The target is a bacterial putative pterin-4-alpha-carbinolamine dehydratase: MPARDALTDKQIDAALPEGWRRIQAEIGNRISREFRFANFRTAMGFIVRVGFEAEAMDHHPELFNVYDRVAVALTTHDAGDRVTETDLELARRIDALAD

The starting binder is a nanobody: EVQLVESGGGLVQPGGSLRLSCAASGFTFSSNTMSWVRQAPGKGLEWIGRIDDGGTTKYNPSLKSLVTISRDNSKNTLYLQMNSLRAEDTATYYCARSNGLNLLIALLLFDDRDYWGQGTTVTVSS

This is the structural model for those sequences.
């Protein structure tokens, strides 16, 4: 069960999967990645699969979709809108869905 | 065509000051909330602050004492004044328009030229 304690920037950078970036926004910190697909149908299928992983972990992403693009942002709200090991684990599972 | 063009970057010594500009066209500048964001080499995106259409500002608390955002609606120009610069302020600085609802959405679409300029690089070095 991944930890839900806030990580430092150095800890995040050391474990951040390739293609993900840190974002420090007004509403708190995220890790984020944009995925691109062949078409909207494929993008929507990815979103549904992400939903299944999120439910399995009881940890849910912020999702944004425009046509063939899906942006995923992860944060732990009860850690003060900070990034945790749980966010990093879900990021890894999401990467595995994108091939 | 929406265009956001940042300028004013360059090499500056520690302790120095610099004012960045962002020239906007292709949309109604005066009715848009505008933001500054930066990215240090090899680091994530960091929000600096925003200024709404009425001139009200909000800043990243960690940067609040170092930066001032202003706008000149008659010139369609956004400004970022930076003071007491340190090596850690070395970054590419971007202006963005936000749709008012959520700057996070703009940050998620970072490469979208409808929202972002191409950036101006500031290097703080002796």
């Amino acid at each position: 069960m991944p930890a839900r304690d806030a990580l430092t920037d150095k800890q995040i950078d050391a474990a951040l999967p390739e293609g993900w970036r840190r974002i420090q926004a007004e509403i708190g910190n995220r890790i984020s990645r944009e995925f691109r697909f062949a078409n909207f149908r494929t993008a929507m299928g990815f979103i549904v699969r992400v939903g299944f992983e999120a439910e399995a972990m009881d940890h849910h992403p912020e999702l944004f979709n425009v046509y063939d693009r899906v942006a995923v942002a992860l944060t732990t709200h009860d850690a003060g809108d900070r990034v945790t090991e749980t966010d990093l684990e879900l990021a890894r599972r999401i990467d595995a869905l994108a091939d | 065509e929406v265009q956001l063009v940042e300028s004013g970057g360059g090499l500056v010594q520690p302790g120095g000051s610099l004012r960045l500009s962002c020239a906007a066209s292709g949309f109604t500048f005066s009715s848009n909330t505008m933001s500054w964001v930066r990215q240090a080499p090899g680091k994530g995106l960091e929000w600096i602050g925003r200024i709404d259409d009425g001139g009200t500002t909000k800043y990243n608390p960690s940067l609040k004492s170092l930066v001032t955002i202003s706008r000149d609606n008659s010139k369609n120009t956004l400004y970022l004044q930076m003071n007491s610069l340190r090596a850690e302020d070395t970054a590419t600085y971007y202006c963005a328009r936000s749709n008012g609802l959520n700057l996070l959405i703009a940050l998620l679409l970072f490469d979208d030229r409808d929202y972002w300029g191409q950036g101006t690089t500031v290097t703080v070095s002796s």

Nothing here is measured in a lab: every structure and outcome comes from a prediction model.

The first round puts tryptophan in place of Leu104 and phenylalanine in place of Leu108, both in the binder's CDR3 loop (numbered sequentially along the chain). Leu104 only grazes the target's Ile27 and Glu62, while Leu108 rests against its Ala71 and Ala73. Predicted binding is essentially unchanged, so the starting design remains the reference, the best so far. Trp104 settles against the target's Ile27, and Phe108 against its Ile23, Arg30 and Ala73, suggesting room for larger rings.

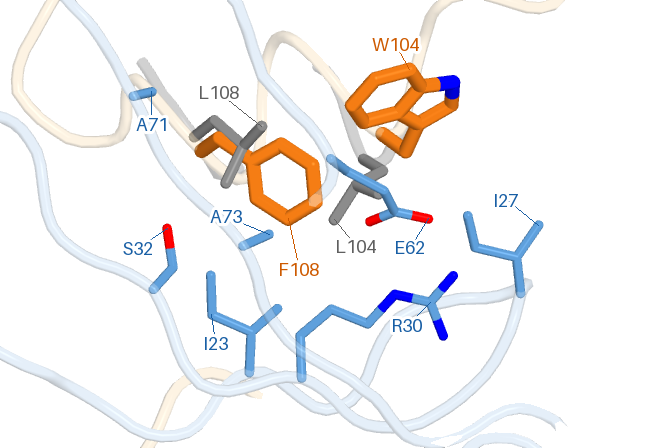
Tryptophan in place of Leu104 and phenylalanine in place of Leu108, with old side chains gray, new ones orange and target residues, including Ile23, Ile27 and Ala73, blue. These views use one predicted model apiece and draw its polar contacts as dashes; a bond that most other predictions lack is treated as absent in the text.

Next come tyrosine in place of Arg50, in CDR2, and tyrosine in place of Leu108. Arg50 forms a salt bridge with the target's Glu26, and Leu108 touches the two target alanines. Predicted binding is weaker, and the model cannot place the nanobody with confidence. Losing the charge pair could explain this, though either tyrosine may be responsible.

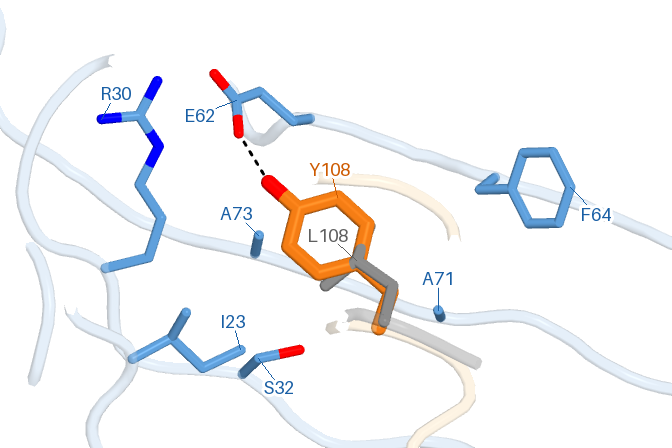
Tyrosine in place of Leu108, near the target's Ile23, Arg30, Ala71 and Ala73.

Round three tries histidine in place of both Arg50 and Lys58, two CDR2 residues that pair with the target's Glu26. By the model, this variant is less likely to bind. No reliable complex emerges. Histidine is shorter and mostly uncharged at neutral pH, so it probably sustains neither salt bridge.

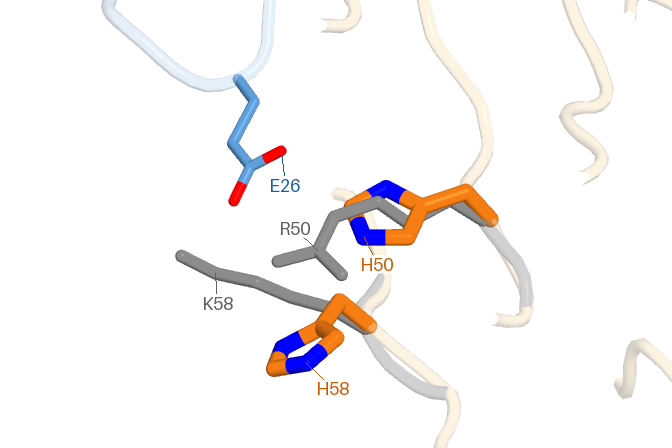
Histidine in place of Arg50 and Lys58, laid onto the reference's pose beside the target's Glu26.

Glycine in place of Asp111 alters a CDR3 residue that has no consistent contact with the target. The result is weaker predicted binding, with an uncertain pose. The contacts do not explain it, although glycine may make the loop too flexible.

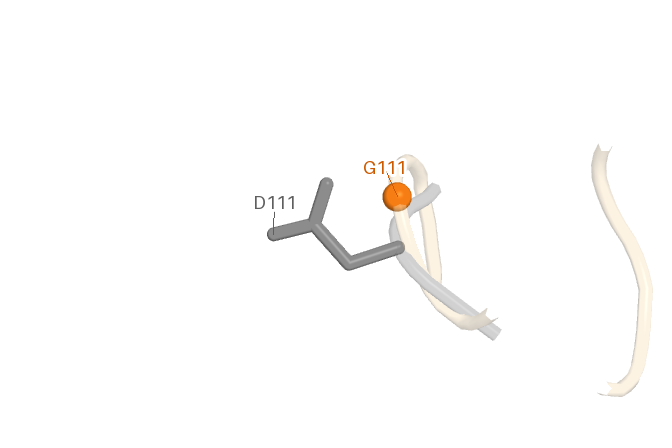
Glycine in place of Asp111, with no target residue near enough to draw.

Round five puts aspartate in place of Arg50, one of the binder's partners for the target's Glu26. The model finds binding less likely and settles on no clear arrangement. The mutation removes a salt bridge and would set one negative charge beside another, so repulsion is a plausible cause.

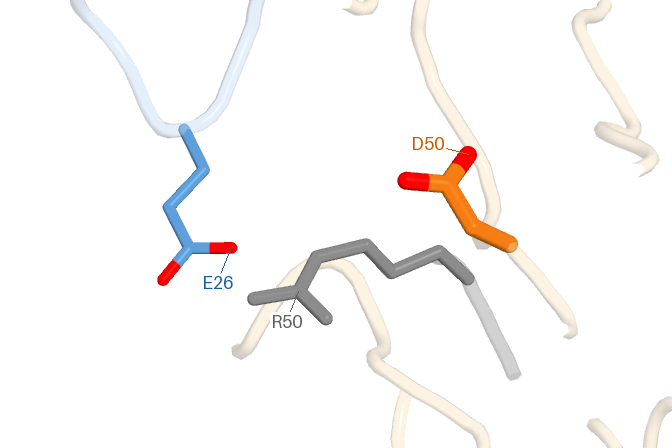
Aspartate in place of Arg50, next to the target's Glu26.

Back in CDR3, phenylalanine goes in place of Leu109, which leans on the target's Phe64. Predicted binding is much stronger, and this design becomes the reference. The ring keeps that contact and also reaches the target's Glu34 and Ala71. Nearby, the binder's Phe110 now lies against the target's Arg21, and the binder's Asp111 forms a salt bridge with that same arginine. The broader side chain seems to fill its site better and help seat the adjoining loop.

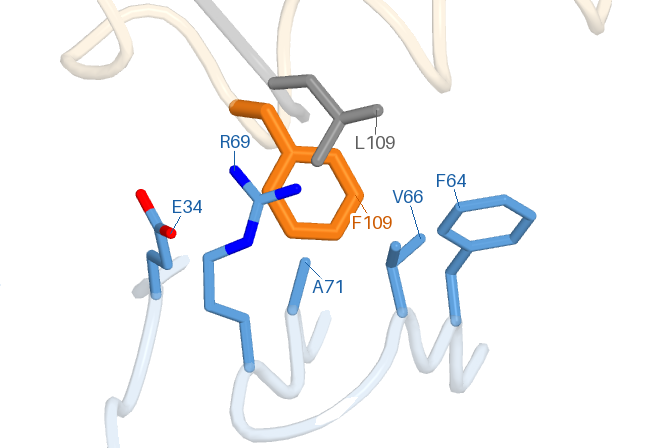
Phenylalanine in place of Leu109, among the target's Glu34, Phe64, Val66 and Ala71.

Round seven combines tryptophan in place of Arg50 with glutamine in place of Tyr115. Arg50 pairs with the target's Glu26, while Tyr115, in CDR3, just brushes the target's Arg69. Together they strengthen predicted binding, and both carry forward. Trp50 hydrogen-bonds to Glu26, and Gln115 makes no lasting target contact. Neither can be credited alone, but position 50 apparently can manage without a positive charge.

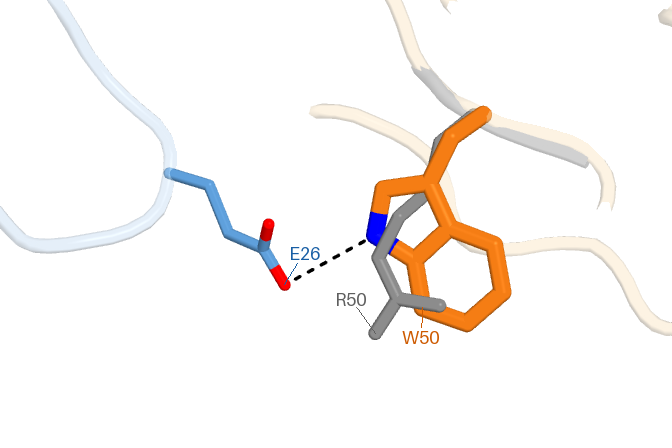
Tryptophan in place of Arg50, beside the target's Glu26.

Tyrosine in place of Phe109 adds a hydroxyl to the ring that sits against the target's Glu34, Phe64 and Ala71. Predicted binding weakens, so phenylalanine stays. Tyr109 keeps all three contacts and even adds a hydrogen bond to the backbone of Phe64, so the contacts alone do not explain the loss. Perhaps stripping water from the hydroxyl costs more than that bond repays.

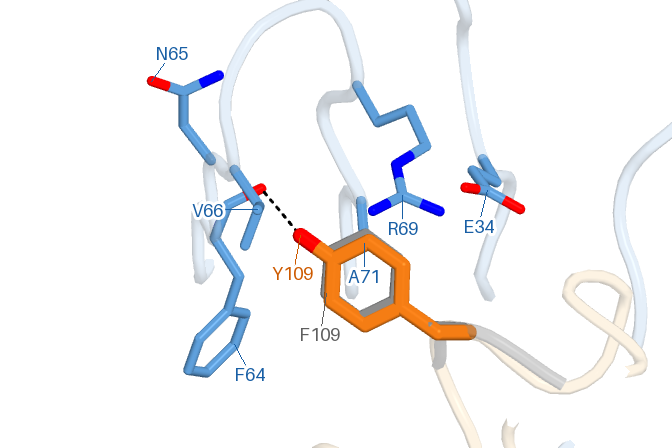
Tyrosine in place of Phe109, with the target's Glu34, Phe64, Asn65 and Ala71.

The ninth round brings serine in place of Lys58 and isoleucine in place of Leu107. Lys58 forms a salt bridge with the target's Glu26, and Leu107, in CDR3, presses against the target's Ile23. This design is far less likely to bind, by the model, and has no dependable pose. With tryptophan at 50, serine removes the binder's remaining charged partner for Glu26. Isoleucine, which branches closer to the backbone, may also fit poorly.

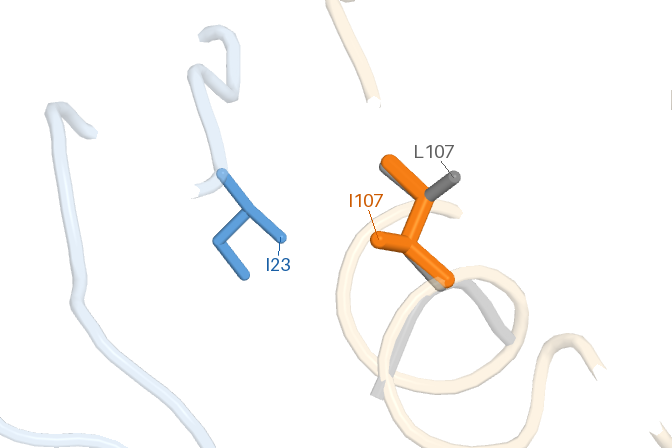
Isoleucine in place of Leu107, next to the target's Ile23.

Tryptophan then goes in place of both Leu107 and Asp111. The leucine touches the target's Ile23, while the aspartate pairs with its Arg21 and lies near its similarly charged Glu34. Predicted binding is much weaker, and the nanobody's placement becomes uncertain. Two bulky rings may crowd the loop, and the salt bridge can no longer form.

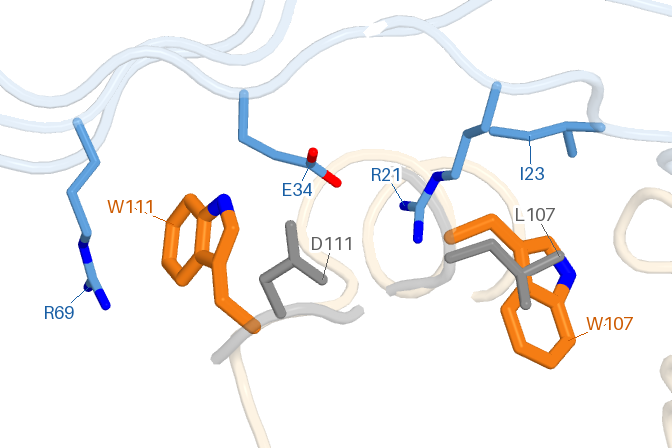
Tryptophan in place of Leu107 and Asp111, near the target's Arg21, Ile23 and Glu34.

Round eleven puts lysine in place of Trp50 and tyrosine in place of Leu104. In the reference, Trp50 hydrogen-bonds to the target's Glu26, and Leu104 rests on its Ile27 and Arg30. The model rates this pair more likely to bind, making it the new reference. Lys50 restores a salt bridge to Glu26. Tyr104 spreads across the target's Ala25, Ile27, Arg30, Glu62 and Phe64, hydrogen-bonding to Arg30 and Glu62. Meanwhile, the binder's Leu101 leaves Ile27, and its Lys58 keeps only the salt bridge to Glu26. A ring with a polar tip seems well suited to this partly greasy, partly charged patch, though the lysine may share the credit.

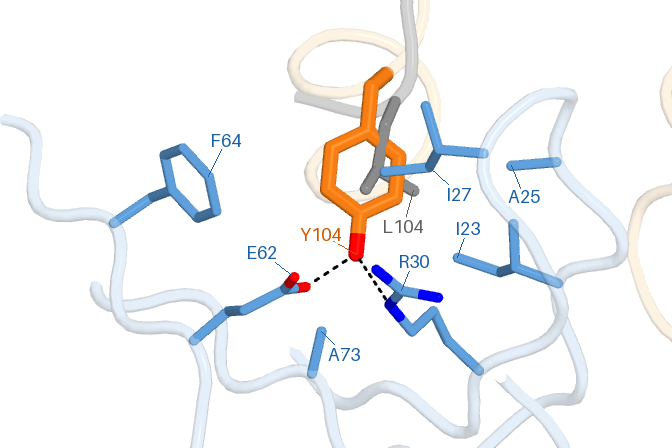
Tyrosine in place of Leu104, among the target's Ala25, Ile27, Arg30, Glu62 and Phe64.

The next mutations are asparagine in place of Lys58 and lysine in place of Asp111, at residues that pair with the target's Glu26 and Arg21, respectively. Predicted binding comes out weaker. Asn58 has no steady partner, Lys111 only skims the target's Arg21 and Glu34, and the binder's Phe110 loses its hold on Arg21. Giving up two salt bridges is the likely cost.

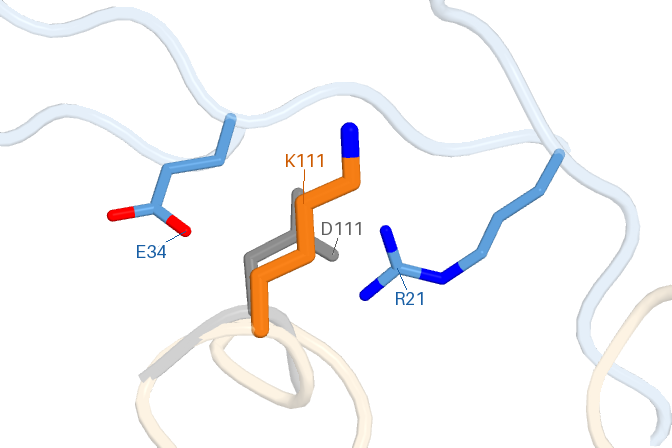
Lysine in place of Asp111, near the target's Arg21 and Glu34.

Round thirteen tests histidine in place of Lys50 and glutamate in place of Phe109. Lys50 pairs with the target's Glu26, and Phe109 now nestles among its Glu34, Phe64, Val66 and Ala71. Binding becomes far less likely by the model, which offers no trustworthy pose. Glutamate would bring a negative charge into a largely hydrophobic site beside Glu34, and histidine probably gives up the salt bridge.

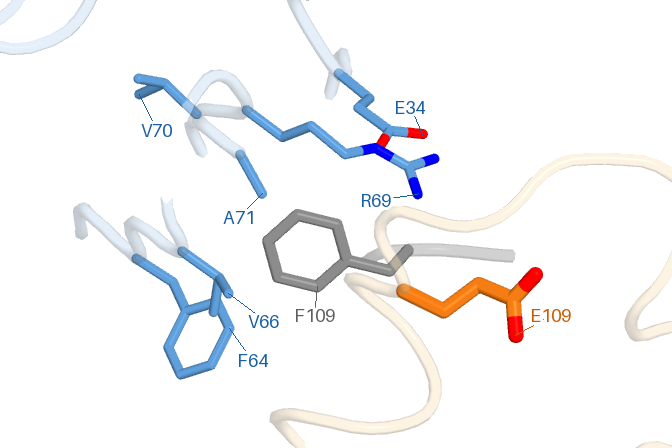
Glutamate in place of Phe109, with the target's Glu34, Phe64, Val66 and Ala71.

Leucine in place of Phe109 comes next, along with alanine in place of Asp111. These change the ring in the target's Phe64 site and the binder's charged partner for the target's Arg21. Much weaker predicted binding follows. Leu109 reaches only Phe64, and Ala111 hardly meets the target. The binder's Tyr104 and Leu108 also lose Phe64, its Phe110 loses Arg21, and its Lys43 ends up near the target's positively charged Arg22. The spread of these losses suggests that the CDR3 contacts support one another.

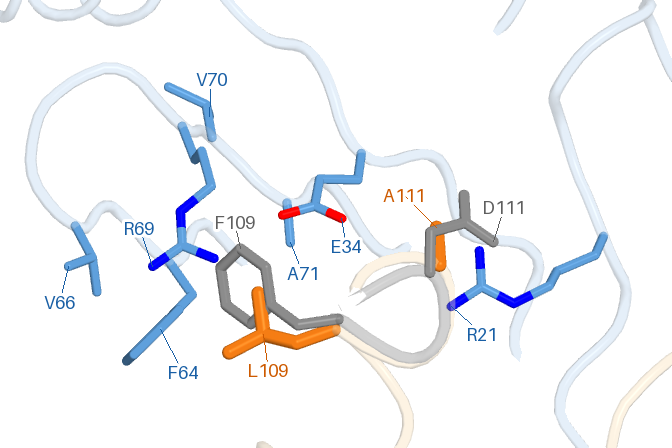
Leucine in place of Phe109 and alanine in place of Asp111, near the target's Arg21, Glu34 and Phe64.

Round fifteen pairs leucine in place of Tyr104 with proline in place of Asp111. Tyr104 covers the patch around the target's Arg30 and Glu62, and Asp111 pairs with its Arg21. The model judges the variant much less likely to bind and cannot position it reliably. Leucine lacks tyrosine's hydrogen-bonding tip, while proline removes a charge and restricts the backbone, so either could be at fault.

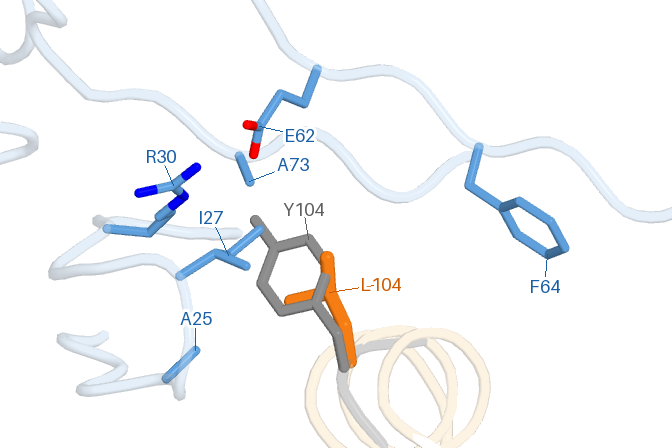
Leucine in place of Tyr104, among the target's Ile27, Arg30, Glu62 and Phe64.

Arginine in place of Leu107 changes the side chain lying against the target's Ile23. Predicted binding is far weaker, with no convincing complex. A long, charged residue is probably a poor match for this hydrophobic contact.

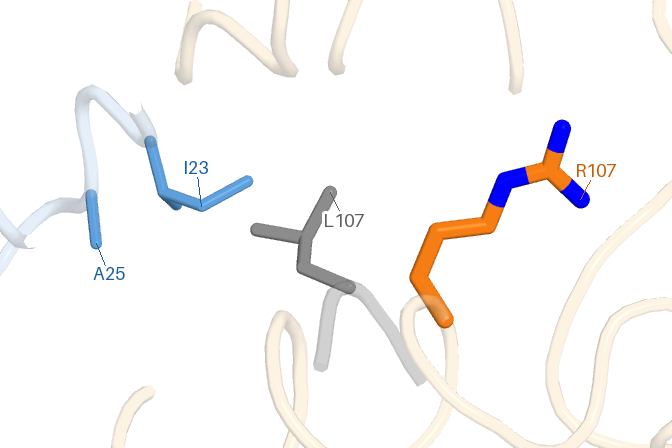
Arginine in place of Leu107, beside the target's Ile23 and Ala25.

The best design overall is the reference from round eleven. It carries lysine in place of Arg50, tyrosine in place of Leu104, phenylalanine in place of Leu109 and glutamine in place of Tyr115. Its predicted binding is much stronger than the starting design's, and the model is confident in its interface.

Its sequence is: EVQLVESGGGLVQPGGSLRLSCAASGFTFSSNTMSWVRQAPGKGLEWIGKIDDGGTTKYNPSLKSLVTISRDNSKNTLYLQMNSLRAEDTATYYCARSNGLNLYIALLFFDDRDQWGQGTTVTVSS

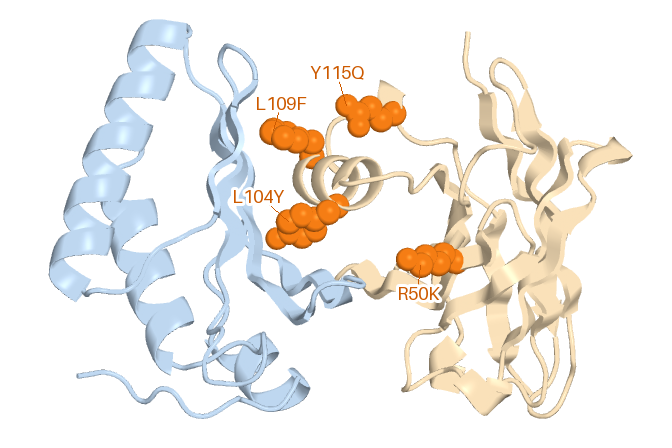
The whole final complex, with the target pale blue, the binder pale orange and side chains that differ from the start as orange spheres.

Against this target, the predictions favor a hydrophobic CDR3 surface flanked by complementary charges. The clearest preference is for phenylalanine at binder position 109, where it outperforms both leucine and tyrosine against the target's Phe64 site. They also favor leucine at 107 against the target's Ile23, and aspartate at 111 facing its Arg21. Tyrosine at 104 suits the target's Arg30 and Glu62, though its benefit is never isolated. Lysines at 50 and 58 meet the target's Glu26, and tryptophan also appears workable at 50.

Other contacts go untested by mutation. In the binder's framework, Leu45 and Trp47 make backbone hydrogen bonds with the target strand bearing Arg22 and Gln24, and Lys43 pairs with the target's Asp13. In CDR3, Asp112 pairs with the target's Arg69.

The predictions argue against a negative charge at binder position 50, arginine at 107, a smaller or more polar side chain at 109, and glycine at 111. Every variant that replaces Lys58 or Asp111 also has weaker predicted binding, though usually alongside a second mutation, so the model favors keeping both.